The target is a glyoxalase-like domain-containing protein from Betaproteobacteria.

Target sequence: MLINMTTPSPTGFVIYALELHTVARFYARVLLAKIVHADATHQILAWDAGELVVHAIPPEYARGIQIQTPPVPREEQAIKPWFKVKHLLDARWTTEFCGGVVCGEVWSGDGYKALDVCDPEGNVVQLREHDH

Starting binder sequence: SSLRDPRRFAADPDIEPTPEELRMVADTDAAFEELQRLLFALYRQGGDDPELQRQIERAKRDAARKIRRFVRRVKRRAR

This is the structural model for those sequences.
Amino acid sequence: MLINMTTPSPTGFVIYALELHTVARFYARVLLAKIVHADATHQILAWDAGELVVHAIPPEYARGIQIQTPPVPREEQAIKPWFKVKHLLDARWTTEFCGGVVCGEVWSGDGYKALDVCDPEGNVVQLREHDH
Amino acid sequence: SSLRDPRRFAADPDIEPTPEELRMVADTDAAFEELQRLLFALYRQGGDDPELQRQIERAKRDAARKIRRFVRRVKRRAR
């Protein structure tokens, strides 16, 4: 029996940030995304390949958090999101100049090239440039 | 030098930006906005416009120069 087939819900991510504006600008610049919503607690970024929420860490949980400069990639991440970019080398340049760190070398998958990067607060994400 | 983002002051609460440093941050923001506009324009056109590519390289050099100036400013102020 087929259950009523519905359009899949969009999938997205919420990334928590100590410095909301810094992290949101990083992703907006790297992904060439537009900020479609911004207030004191979060920003929503959108681009042709996706959507991302960057949310401030509530103040009561933010006390005592320190971010290294340059950021140290988090080593025990159970989840590593990936984002499509148009040109991986441009996104790599932007990563390095917007407070992130490149976490390895470009490698090839099936129909794409990929690069792991670290955002300004140490979160590791993957960037992919597809052949198309 | 390129690893130190001017907006990292909040990650060290003992460092407060001066008005001059805030102006430098604004200059950096403007440089990245220009770079983003050029990149978006290039990609929308299929990525094969040599004049846009040259403008992008100039915009990258401008952004890098502004970030380096700011990082040098912050380092001189650090104890």

Every structure and outcome here is computed, and none rests on a binding measurement.

The first design carries Q53->R, in helix 3 of the binder, and is strongly favored by the calculation. Q53 has no stable contact with the target, whereas the longer, positively charged arginine forms a salt bridge with target D90. The binder also shifts: its D5 takes over from its D29 in pairing with target R25, and its E57 comes close to D90. The new bridge to D90 is the likeliest source of the gain, and this variant becomes the working design.

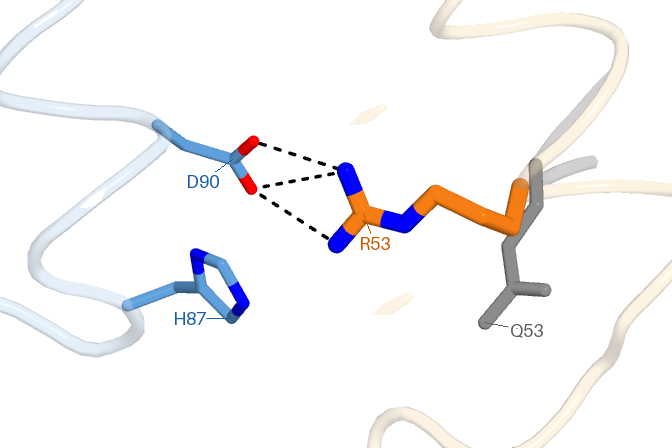
Q53->R near target H87 and D90, with the old side chain in gray, the new one in orange and target residues in blue. Here and below, any dashes link polar atoms that lie close in one sampled model; only those that persist from model to model count as bonds in the text.

With F32->Q in helix 2, predicted binding is reduced. The phenylalanine lies against target R29, W93, F97 and C98. Glutamine hydrogen-bonds to R29 and still meets F97, but gives up W93 and C98, and the binder moves. A polar amide seems a poor substitute for a ring on this largely nonpolar patch, so F32 stays.

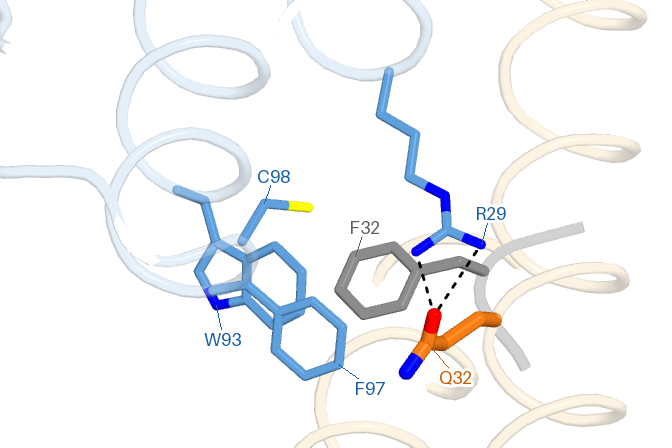
F32->Q beside target R29, W93, F97 and C98.

The replacement D5->V, in the loop near the binder's N terminus, is predicted to be neutral. The aspartate touches target T22 and pairs with R25, while valine rests against target Q66 instead. The new contact may offset the loss of the old ones. The working design keeps D5.

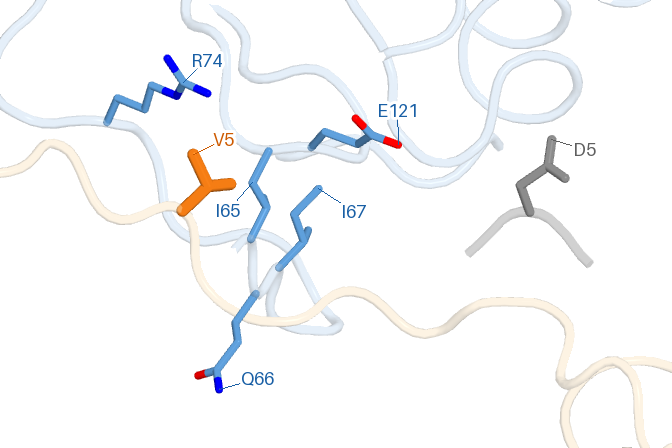
D5->V with target I65, Q66 and I67, the old binder superimposed on the new pose.

R53->Y, in helix 3, gives a design that is far inferior by the score. Tyrosine finds no lasting partner, and the salt bridge to target D90 disappears. As the binder repositions, its D5 leaves target R25 and its L39 leaves target L32. Bulk alone apparently cannot do the job of the charged arginine, which is retained.

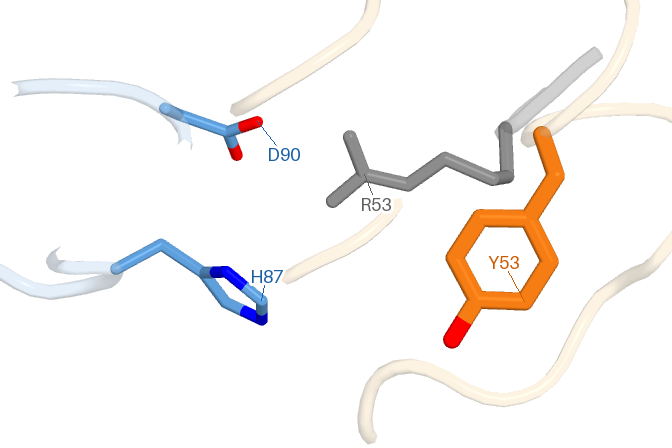
R53->Y alongside target H87 and D90.

One turn along helix 3, E57->H is disfavored by the calculation. The glutamate sits near target D90, another negative charge, and histidine makes no consistent contact. Removing a like-charge pair might be expected to help, so the contacts with the target do not explain this result. E57 remains.

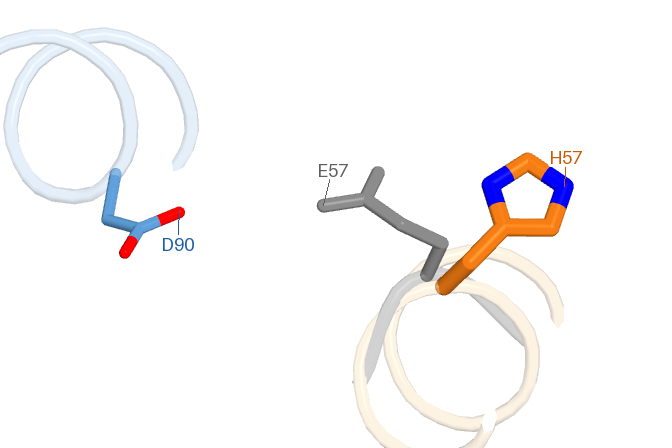
E57->H shown with target D90.

Predicted binding is essentially unchanged by R68->E, farther along the same helix. Arginine only grazes target F97, and glutamate has no regular contact at all. The position is probably too peripheral for a charge reversal to matter, and the replacement is not carried forward.

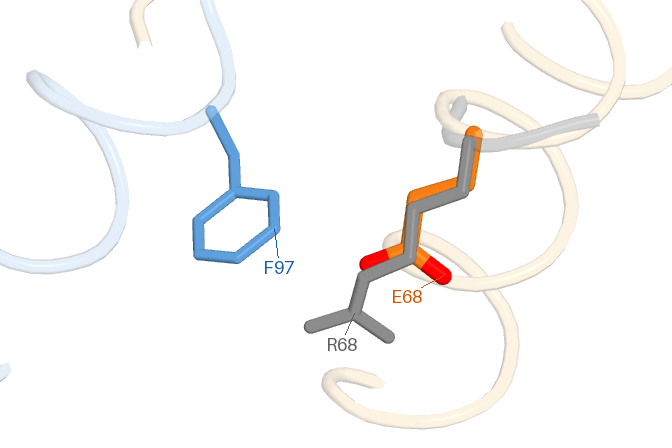
R68->E in the vicinity of target F97.

The next design combines K60->V and A64->V in helix 3, a pair predicted to be highly deleterious. In the working design, K60 forms a salt bridge with target D90 and lies along W93, while binder A64 meets target F97. The variant cannot be placed reliably on the target, so its contacts are unknown. Lost charge, crowding or valine's modest helix propensity could each contribute, and neither replacement is kept.

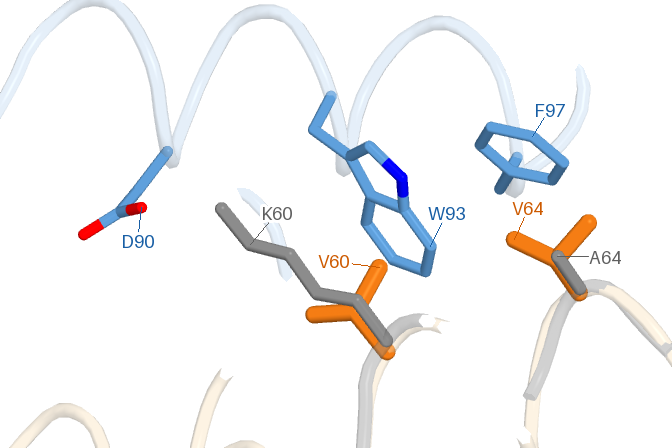
K60->V and A64->V with target D90, W93 and F97, the variant overlaid on the earlier design's pose.

Together, R53->K and A64->T in helix 3 sharply reduce predicted binding. Lysine retains the positive charge but does not hold the bridge to target D90, perhaps because it lacks arginine's reach and broad hydrogen-bonding group. Threonine only brushes target W93 and F97, where alanine sits against F97. The two effects cannot be separated here, and both replacements are dropped.

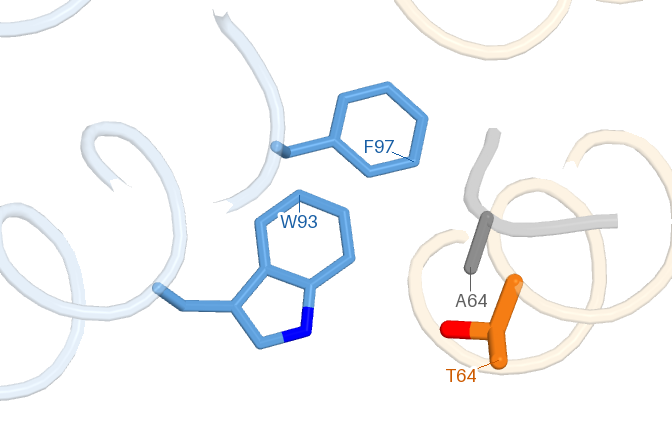
A64->T next to target W93 and F97.

Made alone in helix 3, K60->W is strongly disfavored by the calculation. No dependable pose emerges for the variant. Lysine offers a charged tip to target D90 and a slender hydrocarbon stem to W93, a combination that a bulky, neutral indole presumably cannot reproduce. K60 stays.

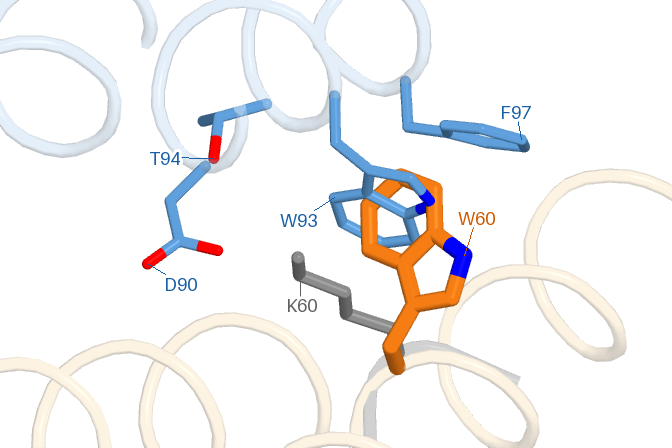
K60->W with target D90, W93, T94 and F97, the variant placed on the earlier design's pose.

R4->E, in the binder's N-terminal loop, improves predicted binding. Neither side chain does much directly: arginine skims target G99, and glutamate skims target T69. The pose changes, however, so that binder D5 hydrogen-bonds to target T22, binder R8 pairs with target E19, and binder Q36 meets target R29. The benefit may therefore be indirect, coming from how the binder is seated. E4 joins R53 in the working design.

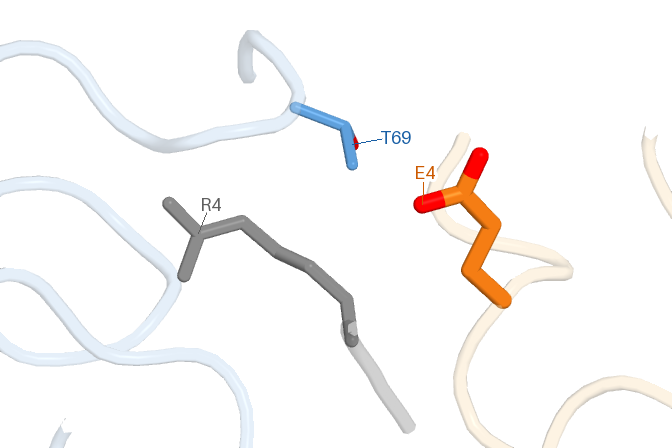
R4->E near target T69, the old binder superimposed on the new pose.

At the neighboring loop position, D5->H is inferior by the score. Histidine still touches target T22 and hydrogen-bonds to the backbone of C98, but lacks aspartate's hydrogen bond to T22 and salt bridge with R25. Valine is tolerated here in the R4 background, so D5 may matter more now that it also hydrogen-bonds to T22. The aspartate is kept.

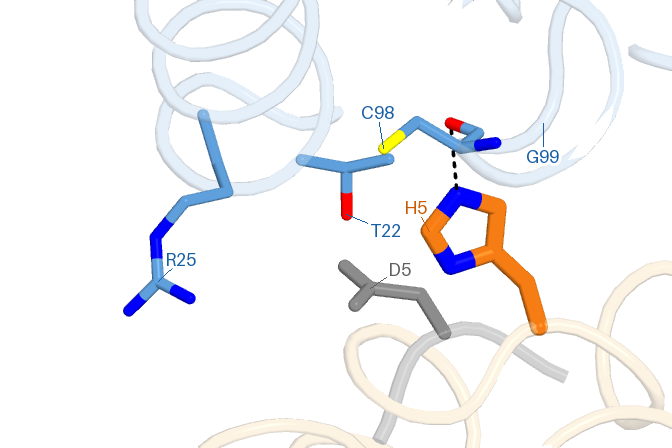
D5->H among target T22, R25, C98 and G99.

Back in helix 3, R53->H is predicted to be very deleterious. The bridge to target D90 goes with nothing in its place, and binder F40 also parts from target K34. Histidine is short and mostly uncharged at neutral pH, which likely explains why it fails to engage D90. Arginine remains in place.

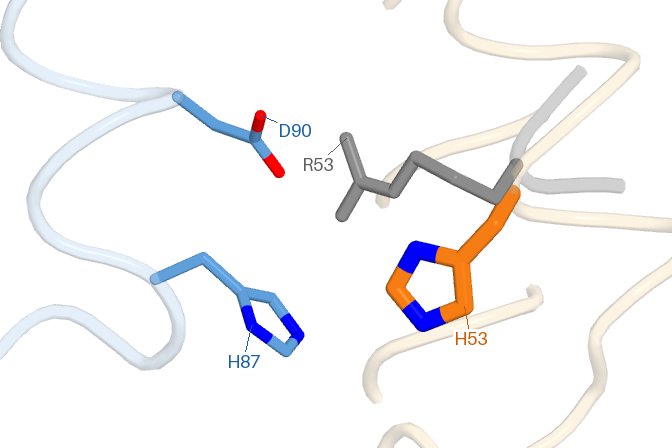
R53->H viewed with target H87 and D90.

The calculation disfavors E4->D in the N-terminal loop. Aspartate has the same charge but is one methylene shorter, and the light touch on target T69 vanishes. The binder shifts, and its D5 loses both the hydrogen bond to target T22 and the bridge to R25. This suggests that length matters along with charge at position 4, which stays glutamate.

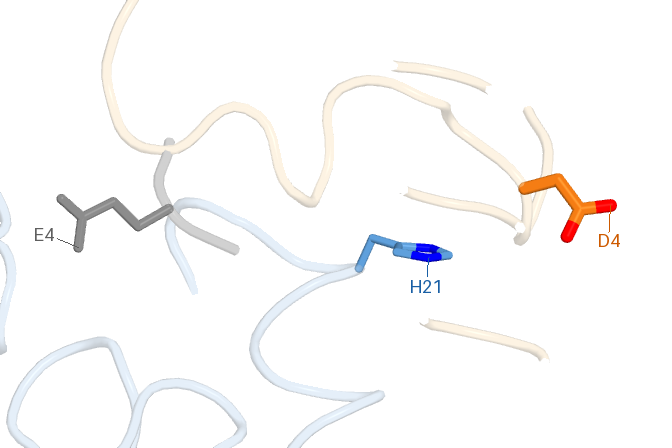
E4->D with target H21, the old binder overlaid on the new pose.

Predicted binding is greatly reduced by K60->M in helix 3. The variant has no trustworthy placement on the target. Methionine resembles the stem of lysine and could in principle lie along target W93, but it cannot form a salt bridge with D90. The charge thus appears to be the important feature, and the working design keeps K60.

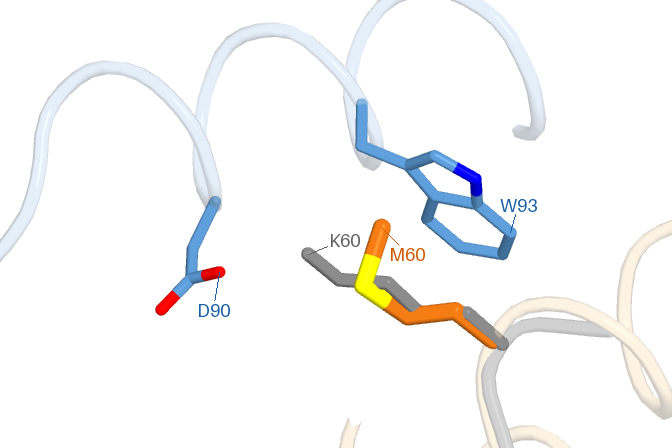
K60->M with target D90 and W93, the variant superimposed on the earlier design's pose.

A design with D29->Q in helix 2 is much inferior by the score. Binder D29 pairs with target R29, while the neutral glutamine has no persistent partner. The binder settles differently, with its Y43 hydrogen-bonding to target D48 and its D5 and R8 losing their bridges to target R25 and E19. The aspartate may help set the overall orientation, and it is retained.

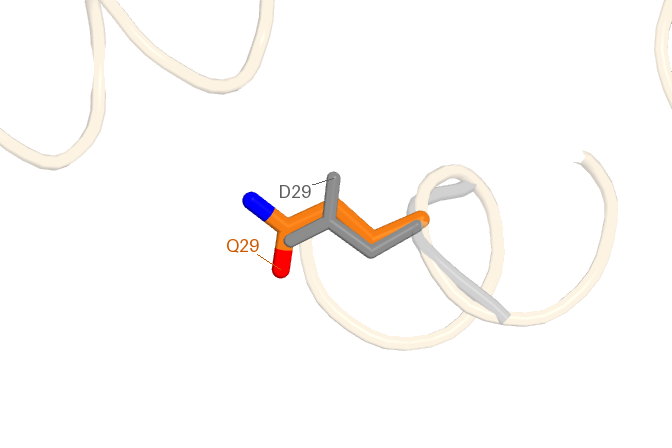
D29->Q with the old binder laid over the new pose and no target residue near enough to draw.

F40->L in helix 2 and K60->Q in helix 3 are, as a pair, heavily disfavored by the calculation. Beforehand, F40 covers target L32 and K34, and K60 engages target D90 and W93. Afterward, the pose is too uncertain to read. This matches the other designs lacking K60, so losing the lysine could suffice, and the effect of L40 is unknown. Neither replacement is adopted.

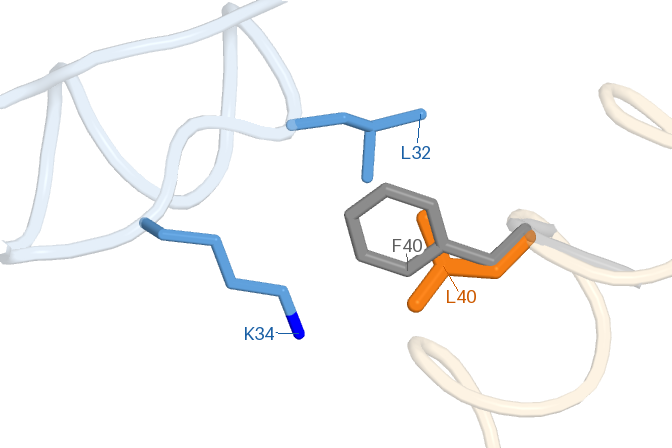
F40->L with target L32 and K34, the variant set onto the earlier design's pose.

L42->F in helix 2 and A64->G in helix 3 are jointly predicted to be beneficial. Position 42 has no stable contact with the target in either form, and glycine only lightly touches target W93 and F97, whereas alanine rests on F97. Binder E4 settles against target T69, while binder Q36, L39 and Y43 lose contact with target L32, D90 and H87, respectively. These changes offer no clear explanation, and neither replacement can be credited alone. Both enter the working design.

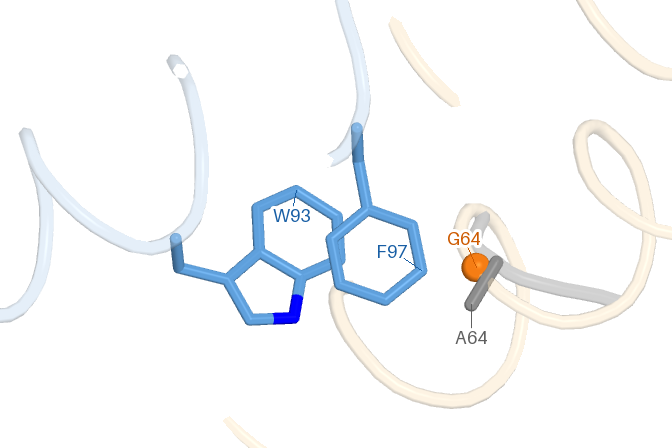
A64->G beside target W93 and F97.

When R8->G in helix 1 accompanies F32->L in helix 2, predicted binding is reduced. Glycine gives up the salt bridge to target E19 and makes a backbone hydrogen bond to target T69. Leucine keeps target R29, W93 and C98 but misses F97. The pose also shifts, taking binder D5 away from target T22. Either the lost bridge or the smaller nonpolar side chain could be responsible, and the pair is set aside.

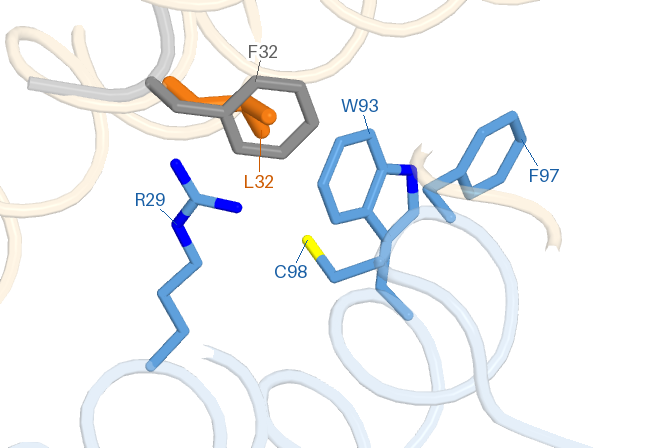
F32->L among target R29, W93, F97 and C98.

Combining F32->Y and F40->I, both in helix 2, yields a design far inferior by the score. Tyrosine keeps target R29, F97 and C98 and adds a hydrogen bond to the F97 backbone, but loses W93. Isoleucine scarcely reaches target L32, whereas F40 lies against both L32 and K34. Poorer packing at either site may outweigh the new hydrogen bond, and both phenylalanines stay.

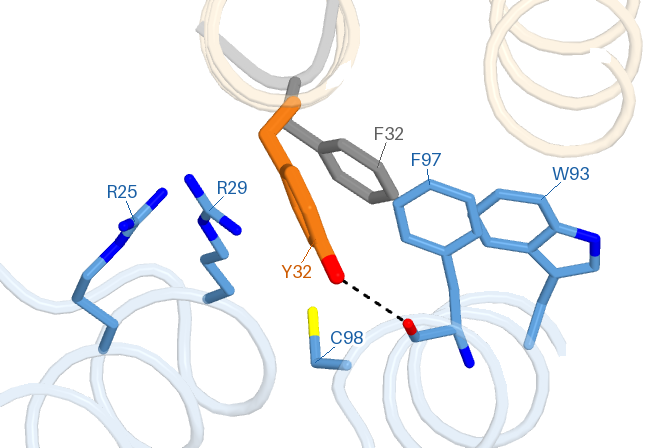
F32->Y with target R25, R29, W93, F97 and C98.

The best design overall carries R4->E, L42->F, Q53->R and A64->G. Its predicted binding is greatly improved over the start, and its interface is modelled with confidence.

Final binder sequence: SSLEDPRRFAADPDIEPTPEELRMVADTDAAFEELQRLLFAFYRQGGDDPELRRQIERAKRDAGRKIRRFVRRVKRRAR

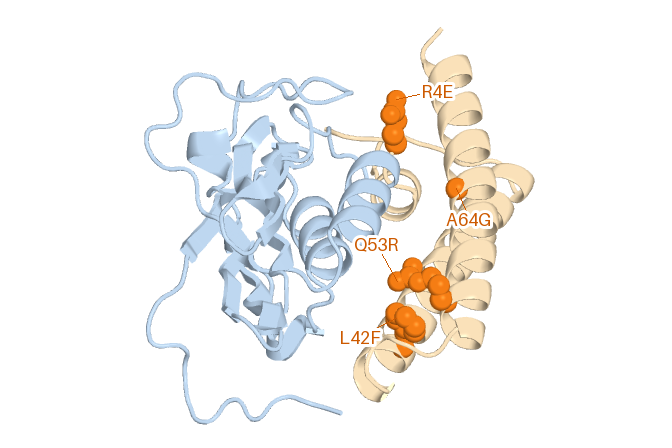
The whole final complex, with the target in pale blue, the binder in pale orange and side chains that differ from the start as orange spheres.

Against this target, the predictions favor above all two long, positive side chains on binder helix 3, both directed at target D90: arginine at 53 and lysine at 60, the latter also lying along target W93. They also favor nonpolar cover for target W93 and F97, supplied by binder F32 with L35 and I67. Binder L39, F40 and Y43 gather around target L32, and Y43 adds a hydrogen bond to D90. Phenylalanine is the best-supported choice at 32 and 40, although only F32->Q tests either position alone.

Near the binder's N terminus, the preferred set is glutamate at 4 by target T69, aspartate at 5 for target T22 and R25, and arginine at 8 for target E19. The calculation also favors keeping binder D29, although its bridge is not among the final contacts, and E57, despite its nearness to target D90. Binder F42 and G64 are supported only as a pair, while position 68 tolerates a charge reversal where tested.

The predictions argue against uncharged residues at binder positions 29, 53 and 60, and against trading the ring at 32 for a polar amide. Branched residues at 64 are suspect, but appear only alongside other replacements. Even a conservative change such as E4->D is disfavored, so a matching charge should not be assumed to preserve a contact.